# Changes to a minibinder against YhfA

The target was protein YhfA from Bacteroidota.

Target sequence: MKVELKRVDNAFHFEAVGAAGVPVNIDANPEVGGNNAGARPMEMILMGLGGCSAIDITLILKKQKQEITDFRIHIDGDREANATPAVFTNIRIHYALSGNLDEQKVKRAIDLSMDKYCSVTAILNKTAQISYTFSINAVSVEV

Starting binder sequence: SEMAEAFVDYGRDGKSPVAAVRMLADLFEFTDDDEEDEEAIDALEREFAGSENPEEVRRAVEEARRRLRRRRARR

Co-folded model of the target and the binder:
Amino acid sequence: MKVELKRVDNAFHFEAVGAAGVPVNIDANPEVGGNNAGARPMEMILMGLGGCSAIDITLILKKQKQEITDFRIHIDGDREANATPAVFTNIRIHYALSGNLDEQKVKRAIDLSMDKYCSVTAILNKTAQISYTFSINAVSVEV
Amino acid sequence: SEMAEAFVDYGRDGKSPVAAVRMLADLFEFTDDDEEDEEAIDALEREFAGSENPEEVRRAVEEARRRLRRRRARR
């Protein structure tokens, strides 16, 4: 796997491309000299976690004949207090699904991703505790 | 089939060829469409025969076929 980043201003705005050739923008907070023209690097770690698991869950539910009509993911992470560098220590994921979906099949799909197939989860689990919740049609399901 | 195409796309663009085969096989105990699953295994073997790690794919395909035979035998 290869990626390329290029600085595109005189500060901290970078464009990054991978295999698809579609650019992703990265920038720093204006308080430290950035232009807020893209995601923060640590935000992209959480975006990768959500995206990696979402791909698994989507395929697993498709195989089980479950139809998703909307899929949103909310992720919140805590970083080490008073540390440099400060890594994530706790990450909470909420999977908000809509559709004609079976609770047990959704739970199984998330568990398969989290336990076996999501490489980003496997990486982040070395230094962070990752937990999840999910809802079906805005009704939260006890995990 | 549409299912075979979805797993091939997962192995090419989403994850890896071996991950696609293993995920399909992990779902055999929760599904019961033998014809669809045989087609998907065959498509994965055919599509990824020329991958960077063909021996690893071949072993994963063999294990998946073994697991599918076990599901069929439980009928």
């Amino acid at each position: 796997m290869k990626v390329e980043l290029k600085r595109v201003d005189n500060a901290f705005h970078f464009e990054a491309v991978g295999a698809a050739g579609v650019p992703v923008n990265i920038d720093a907070n204006p308080e430290v000299g950035g232009n807020n023209a893209g995601a923060r690097p640590m935000e992209m770690i959480l975006m990768g976690l959500g995206g990696c698991s979402a791909i698994d869950i989507t395929l697993i539910l498709k195989k089980q004949k479950q139809e998703i009509t909307d899929f949103r993911i909310h992720i919140d992470g805590d970083r080490e207090a008073n540390a440099t560098p400060a890594v994530f220590t706790n990450i909470r994921i909420h999977y908000a699904l809509s559709g004609n979906l079976d609770e047990q099949k959704v739970k199984r799909a998330i568990d398969l991703s989290m336990d076996k197939y999501c490489s980003v989860t496997a990486i982040l689990n070395k230094t962070a505790q990752i937990s999840y919740t999910f809802s079906i049609n805005a009704v939260s399901v006890e995990v | 089939s549409e299912m075979a195409e979805a797993f091939v796309d997962y192995g090419r663009d989403g994850k890896s060829p071996v991950a696609a085969v293993r995920m399909l096989a992990d779902l055999f105990e929760f599904t019961d469409d033998d014809e669809e699953d045989e087609e998907a295994i065959d498509a994965l073997e055919r599509e990824f025969a020329g991958s960077e790690n063909p021996e690893e794919v071949r072993r994963a395909v063999e294990e998946a076929r073994r697991r599918l035979r076990r599901r069929r035998a439980r009928r």

All structures and effects on binding described here were computed, not measured.

## Trial 1: A6L + Y10H

The A6L + Y10H variant was predicted to bind much more weakly than the parent sequence, meaning the best design so far, here the starting binder. In the parent's first helix, A6 lay against target K62, while Y10 covered target I55, D56 and L59 and hydrogen-bonded to D56. The variant could not be placed reliably on the target, so its contacts offered no explanation. Neither change was kept.

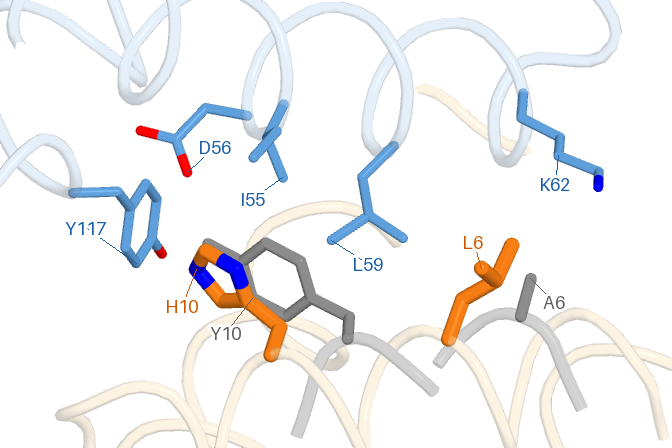
Y10H and A6L near target I55, D56, L59 and K62, with old side chains in gray, new ones in orange and target residues in blue. Dashes in these pictures mark polar contacts in a single prediction; the text counts only contacts that most of the models share.

## Trial 2: E2R + E36Q

With E2R + E36Q, the modelled interaction got weaker, and the parent was retained. Binder E2 had formed a salt bridge with target K62, which the arginine only grazed. In helix 3, E36 had paired with target K63 and K65, whereas glutamine made just a hydrogen bond to K63. Removing negative charge opposite these lysines probably reduced the attraction.

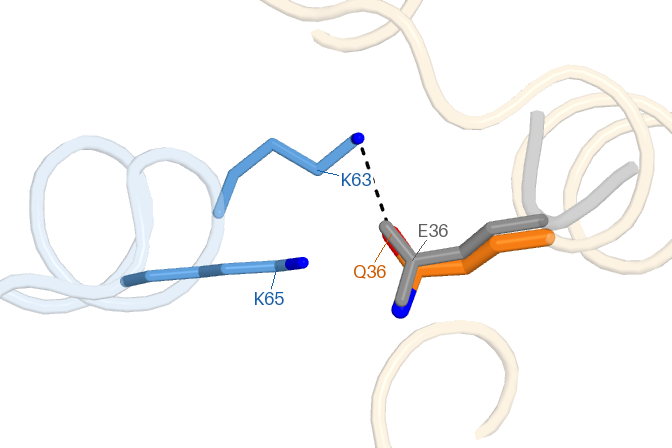
E36Q beside target K63 and K65.

## Trial 3: K15G + M23F

The modelled interface deteriorated sharply with K15G + M23F, and the pair was discarded. K15, in helix 1, had made a salt bridge to target D56 and a hydrogen bond to the backbone of target Y117; glycine made neither. In helix 2, F23 touched the same target residues as methionine (D56, L59, I60 and Y117) but lacked its backbone hydrogen bond to Y117. Binder Y10 and R22 also lost hydrogen bonds, suggesting that a whole polar network had been disturbed.

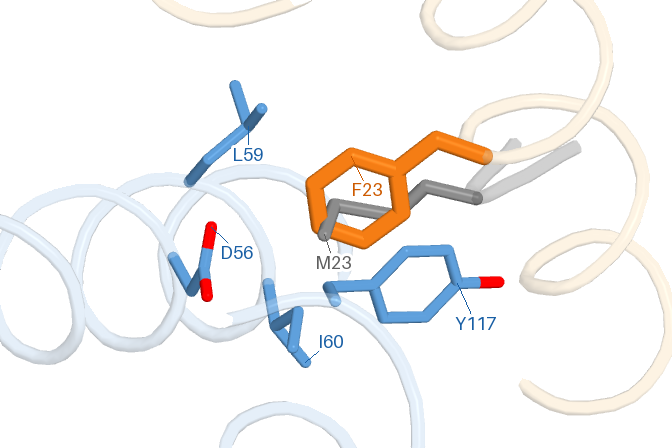
M23F among target D56, L59, I60 and Y117.

## Trial 4: Y10I + D26S

Y10I + D26S gave a much weaker modelled interaction and was not adopted. In the parent, D26 of helix 2 formed a salt bridge with target K116 and a hydrogen bond with target Y117. Serine has no charge for that bridge, and isoleucine cannot reproduce the hydrogen bond from Y10 to target D56. Either loss may have mattered, but no dependable bound arrangement emerged to show it.

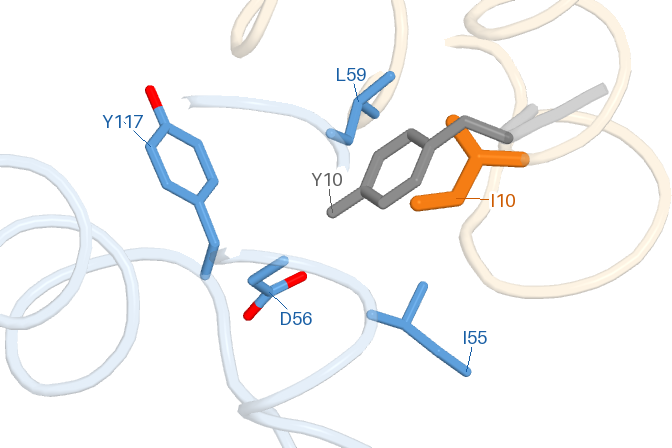
Y10I with target I55, D56, L59 and Y117.

## Trial 5: M23F + T31Q

Combining M23F + T31Q greatly weakened predicted binding, so the parent stood. F23 again kept its packing but lost the backbone hydrogen bond to target Y117. Loop residue T31 had rested on target K63; glutamine made a backbone hydrogen bond there and reached target Q64 and K65. Meanwhile, binder E2 and M3 lost contact with target K62. The repeated result cast suspicion on the bulky phenylalanine, although it was never tested alone.

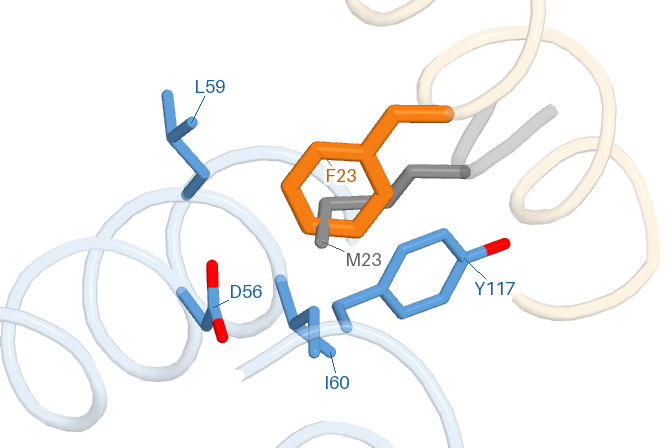
M23F facing target D56, L59, I60 and Y117.

## Trial 6: G14S + F28I

The G14S + F28I variant was predicted to bind more tightly and became the parent sequence. Neither G14 in helix 1 nor F28 in helix 2 had touched the target consistently. Afterwards, S14 just brushed target I55, I28 still made no steady contact, and binder T31 gained a hydrogen bond to target K63. These small differences did not clearly explain the gain. An effect on the binder's own fold is possible, since serine suits a helix better than glycine does.

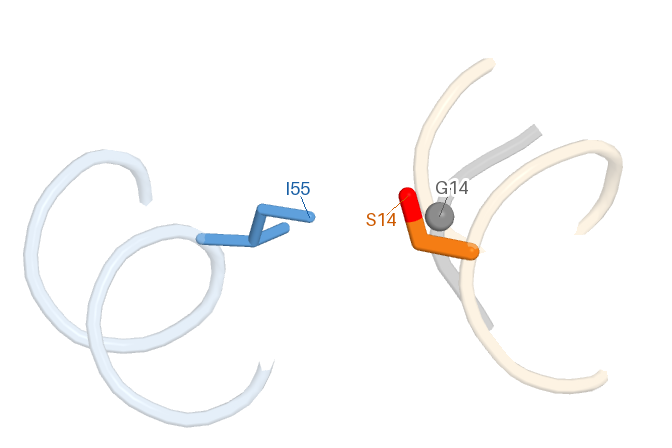
G14S next to target I55.

## Trial 7: E2A + D26E

E2A + D26E made the modelled interaction much weaker than that of the new parent and was dropped. Alanine gave up the salt bridge to target K62, and binder A6 also lost its contact with that lysine. E26 preserved the aspartate's bonds to target K116 and Y117 while lying against target L112 and K116. The visible losses were thus in helix 1, although the longer acid at position 26 may have carried its own cost.

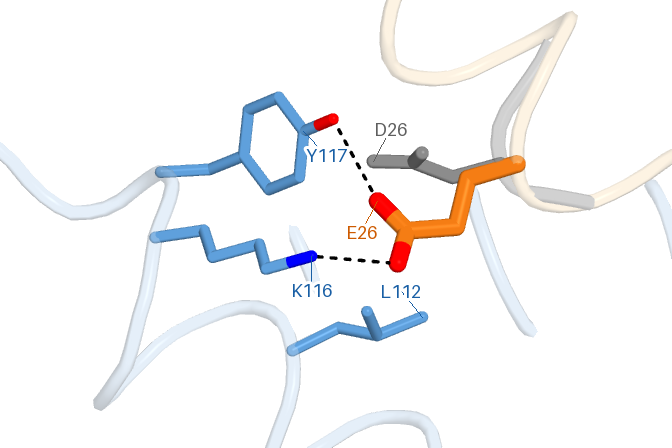
D26E with target L112, K116 and Y117.

## Trial 8: A6E + A40I

With A6E + A40I, the modelled interface improved, and both changes joined G14S + F28I in the parent sequence. E6 kept alanine's contact with target K62 and added a salt bridge to it. In helix 3, I40 reached target K63, where alanine had made no steady contact. Binder K15 gained a hydrogen bond to the backbone of target Y117, while E2, L24 and T31 gave up some contacts. Lysine offers both a charged tip and a hydrocarbon stem, so either the acid or the nonpolar side chain could have helped.

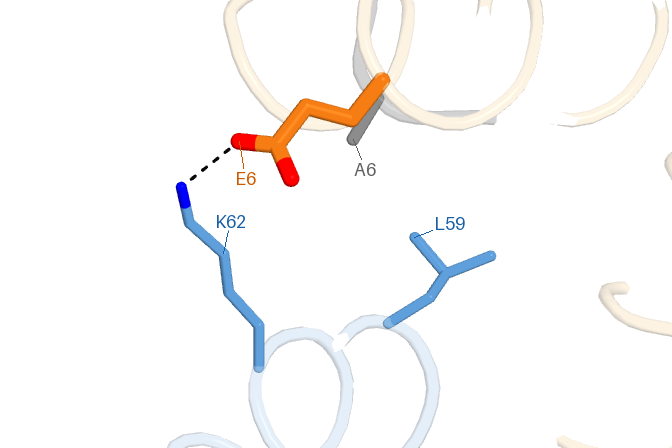
A6E beside target L59 and K62.

## Trial 9: D26E + T31R

The D26E + T31R variant was predicted to bind far more weakly than the updated parent and was set aside. E26 formed salt bridges with target R108 as well as K116, but lost the hydrogen bond to target Y117. T31 had touched target Q64; arginine instead bonded to the backbone of target K63 and brought positive charge close to target K65. That repulsion may have hurt, as may the rearranged contacts of helix 1, where F7 left target L59.

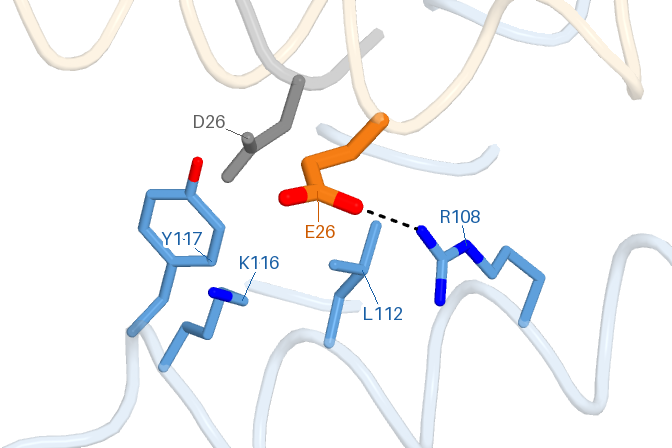
D26E among target R108, L112, K116 and Y117.

## Trial 10: M3D + I40E

M3D + I40E caused a large deterioration of the modelled interface and was not kept. M3, in helix 1, had lain along target K62 and K63, and aspartate exchanged this packing for a salt bridge to target K65. E40 stayed against target K63 and added a salt bridge. More charge pairs were therefore no guarantee of improvement, perhaps because they could not repay the lost nonpolar contact and the cost of stripping water from the acids.

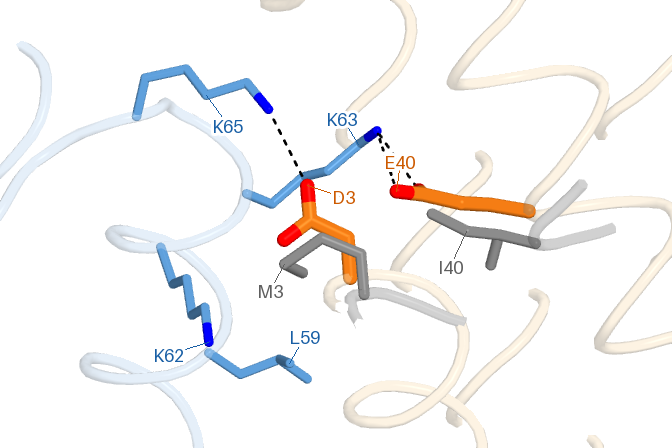
M3D and I40E near target K62, K63 and K65.

## Trial 11: Y10W + D37N

After Y10W + D37N, the modelled interaction got weaker, leaving the parent in place. Tryptophan retained a hydrogen bond to target D56 and contact with L59, and reached target Y117, but no longer packed against I55 or D56. In helix 3, the salt bridge from D37 to target K63 became a hydrogen bond from asparagine. A poorer ring fit, the missing charge or both could account for the result.

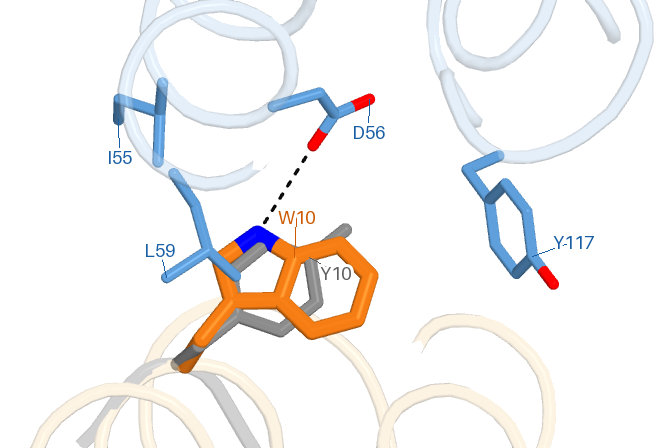
Y10W with target I55, D56, L59 and Y117.

## Trial 12: E36P + D37T

A binder carrying E36P + D37T was predicted to bind more weakly and went no further. Both acids had formed salt bridges with target K63, and E36 also with K65. Proline made no lasting contact, and threonine offered only a hydrogen bond to K63. New contacts, including a salt bridge from binder D33 to target K63, apparently did not compensate. Proline may also have distorted helix 3.

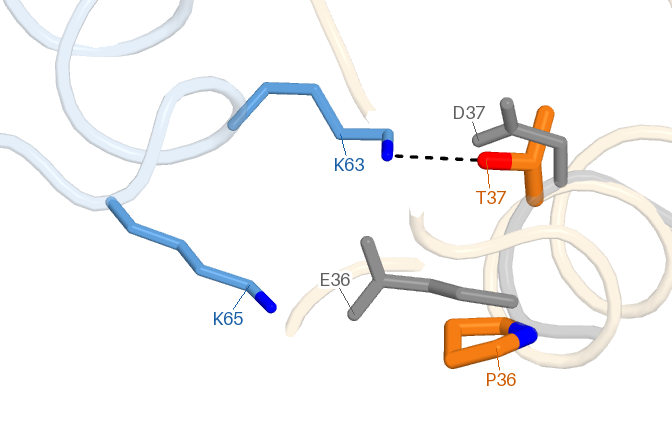
E36P and D37T opposite target K63 and K65.

## Trial 13: K15M + D26W

The modelled interface deteriorated greatly with K15M + D26W, and both changes were rejected. M15 still touched target Y117 but lost the lysine's bonds to target D56 and the Y117 backbone. W26 lay against target R108 and L112, without the aspartate's bonds to target K116 and Y117. Nonpolar contact seemed a poor substitute for complementary charges on this part of the surface.

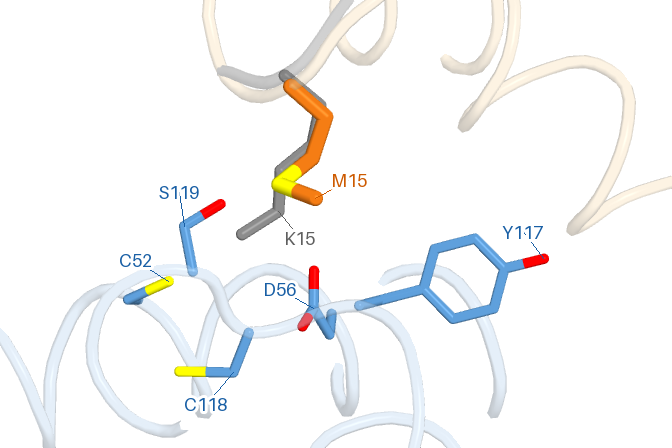
K15M near target D56, Y117 and C118.

## Trial 14: F7K + L24F

F7K + L24F led to far weaker predicted binding and was discarded. In the parent, F7 of helix 1 sat against target L59 and K63, while L24 of helix 2 scarcely reached K63. The variant's position on the target was too uncertain for contacts to be assigned. Lysine would replace a nonpolar ring with positive charge near a target lysine, and F24 might crowd its neighbours, but both ideas remained conjecture.

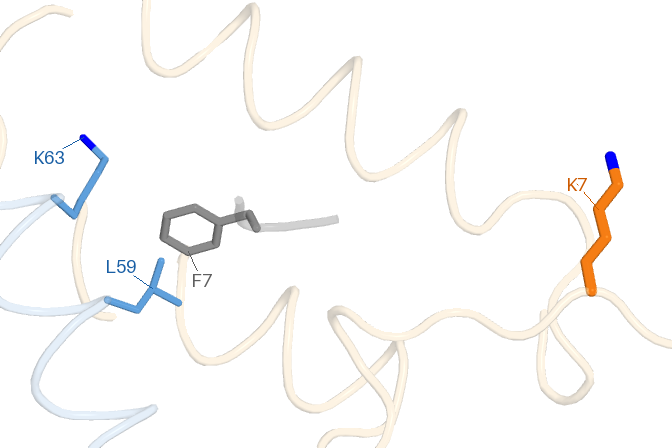
F7K near target L59 and K63, with the variant superimposed on the parent's bound position.

## Trial 15: E2P + M23L

E2P + M23L left the modelled interaction essentially unchanged, and the parent was retained. Leucine reproduced methionine's packing against target I60 and Y117, along with the backbone hydrogen bond to Y117. Proline abolished the salt bridge from position 2 to target K62. That bridge may have been dispensable because binder E6 now paired with the same lysine.

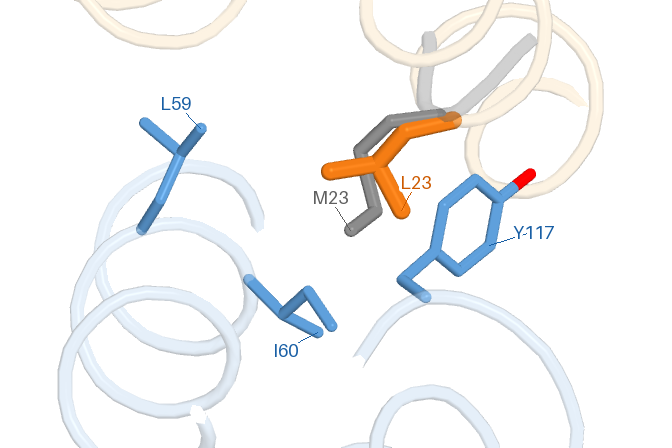
M23L beside target L59, I60 and Y117.

## Trial 16: Y10A + M23T

With Y10A + M23T, the modelled interaction became much weaker, and neither change was carried forward. Of the tyrosine's contacts with target I55, D56 and L59, alanine kept only a faint touch on L59. T23 still met target I60 and Y117, but its backbone hydrogen bond to Y117 was gone, as was the hydrogen bond from binder K15. Two smaller side chains probably left this patch poorly filled, even though binder S14 now rested on target I55.

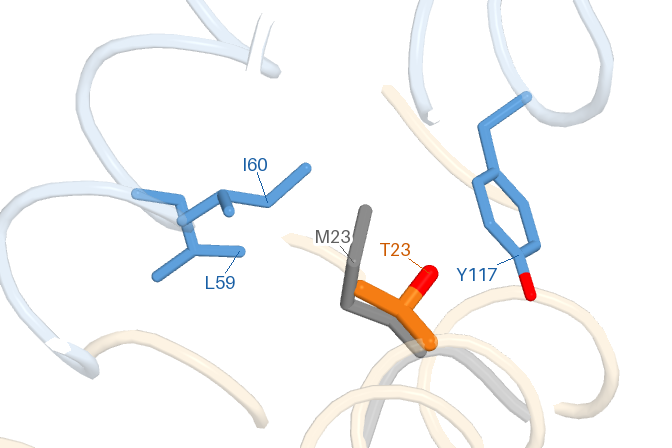
M23T beside target L59, I60 and Y117.

## Trial 17: M3W + K15I

The M3W + K15I variant was predicted to bind much more weakly and was dropped. Tryptophan lay along target K62 and K63, as methionine had. I15 stayed against target Y117 but could neither pair with target D56 nor bond to the Y117 backbone. The loss of K15 was the likelier cause, given trials 3 and 13, although an effect of the large tryptophan could not be excluded.

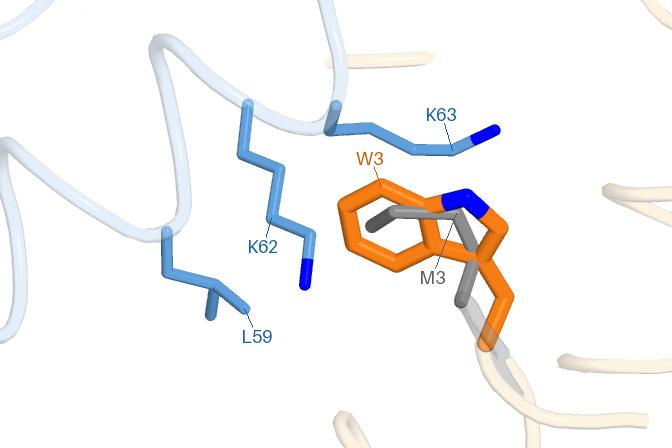
M3W with target L59, K62 and K63.

## Trial 18: Y10V + L27M

Y10V + L27M weakened the modelled interaction, so the parent stayed. Valine only grazed target L59 and lost the tyrosine's contacts with I55 and D56. In helix 2, M27 touched target I60 and K63 just as leucine had, and binder M23 and F30 gained some packing. The contacts thus pointed to position 10 as the more probable source of the decline.

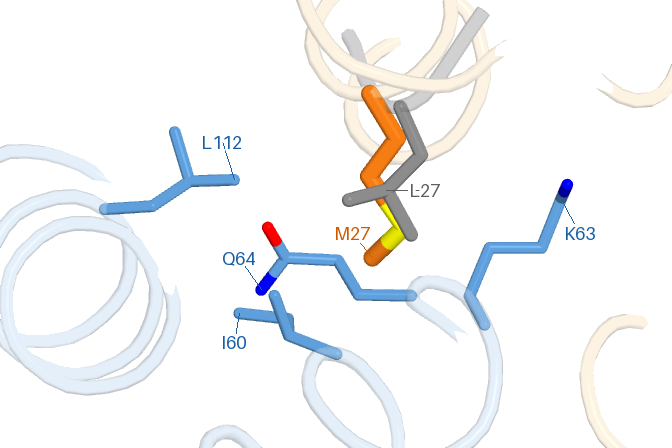
L27M among target I60, K63, Q64 and L112.

## Trial 19: E2K + Y10L

The modelled interface deteriorated with E2K + Y10L, which was not adopted. K2 lost the salt bridge to target K62 and made no steady contact in its place. Leucine preserved packing against target L59, but not the contact with I55 or the hydrogen bond to D56. Because losing the same salt bridge had been tolerated in trial 15, the missing tyrosine probably mattered more, though the added positive charge may have contributed.

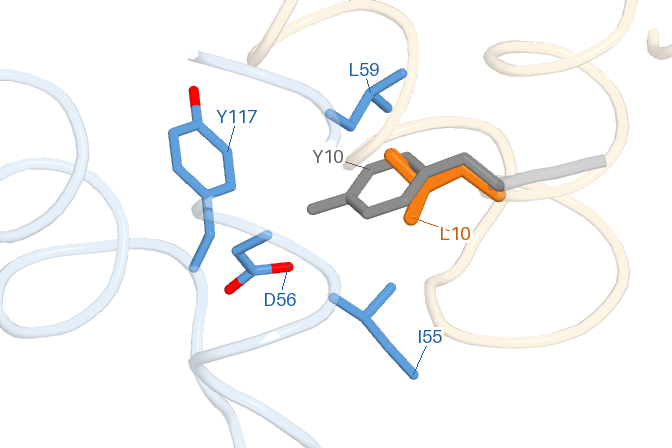
Y10L with target I55, D56, L59 and Y117.

## The final design

The best design was the parent sequence established in trial 8, carrying A6E + G14S + F28I + A40I. It was predicted to bind much more tightly than the starting binder, and its interface was modelled with confidence.

Final binder sequence: SEMAEEFVDYGRDSKSPVAAVRMLADLIEFTDDDEEDEEIIDALEREFAGSENPEEVRRAVEEARRRLRRRRARR

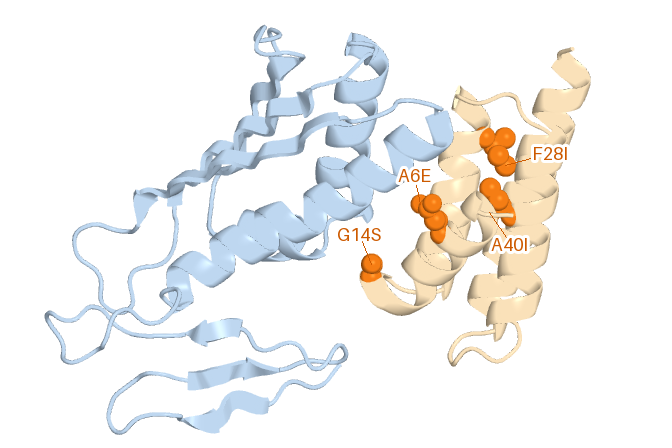
The final complex, with the target in pale blue, the binder in pale orange and the side chains that differ from the start as orange spheres.

## What the target wants from a binder

Because changes came in pairs, preferences at single positions are inferences. Around target I55, D56, L59, I60 and Y117, the predictions favored nonpolar packing combined with specific polar bonds. Tyrosine suited binder position 10, where it both covered target I55 and bonded to D56, and lysine suited position 15, where it linked target D56 and Y117. Every variant replacing either fared worse. Position 23 accommodated methionine or leucine, while F7 and L27 supplied further packing. Nearby, aspartate was preferred at position 26, facing target K116 and Y117; even the variants with glutamate there were predicted to bind much more weakly.

Opposite target K62, K63 and K65, the predictions favored acids at binder positions 6, 36 and 37, together with nonpolar side chains at positions 3 and 40. The acid at position 2 appeared optional once E6 was present. S14 and I28 were favored as a pair, despite little direct contact.

On this evidence, a design should avoid adding positive charge near the target's lysines, neutralizing K15, D26 or the helix 3 acids, replacing Y10, placing phenylalanine or threonine at position 23, and trading nonpolar packing for extra salt bridges.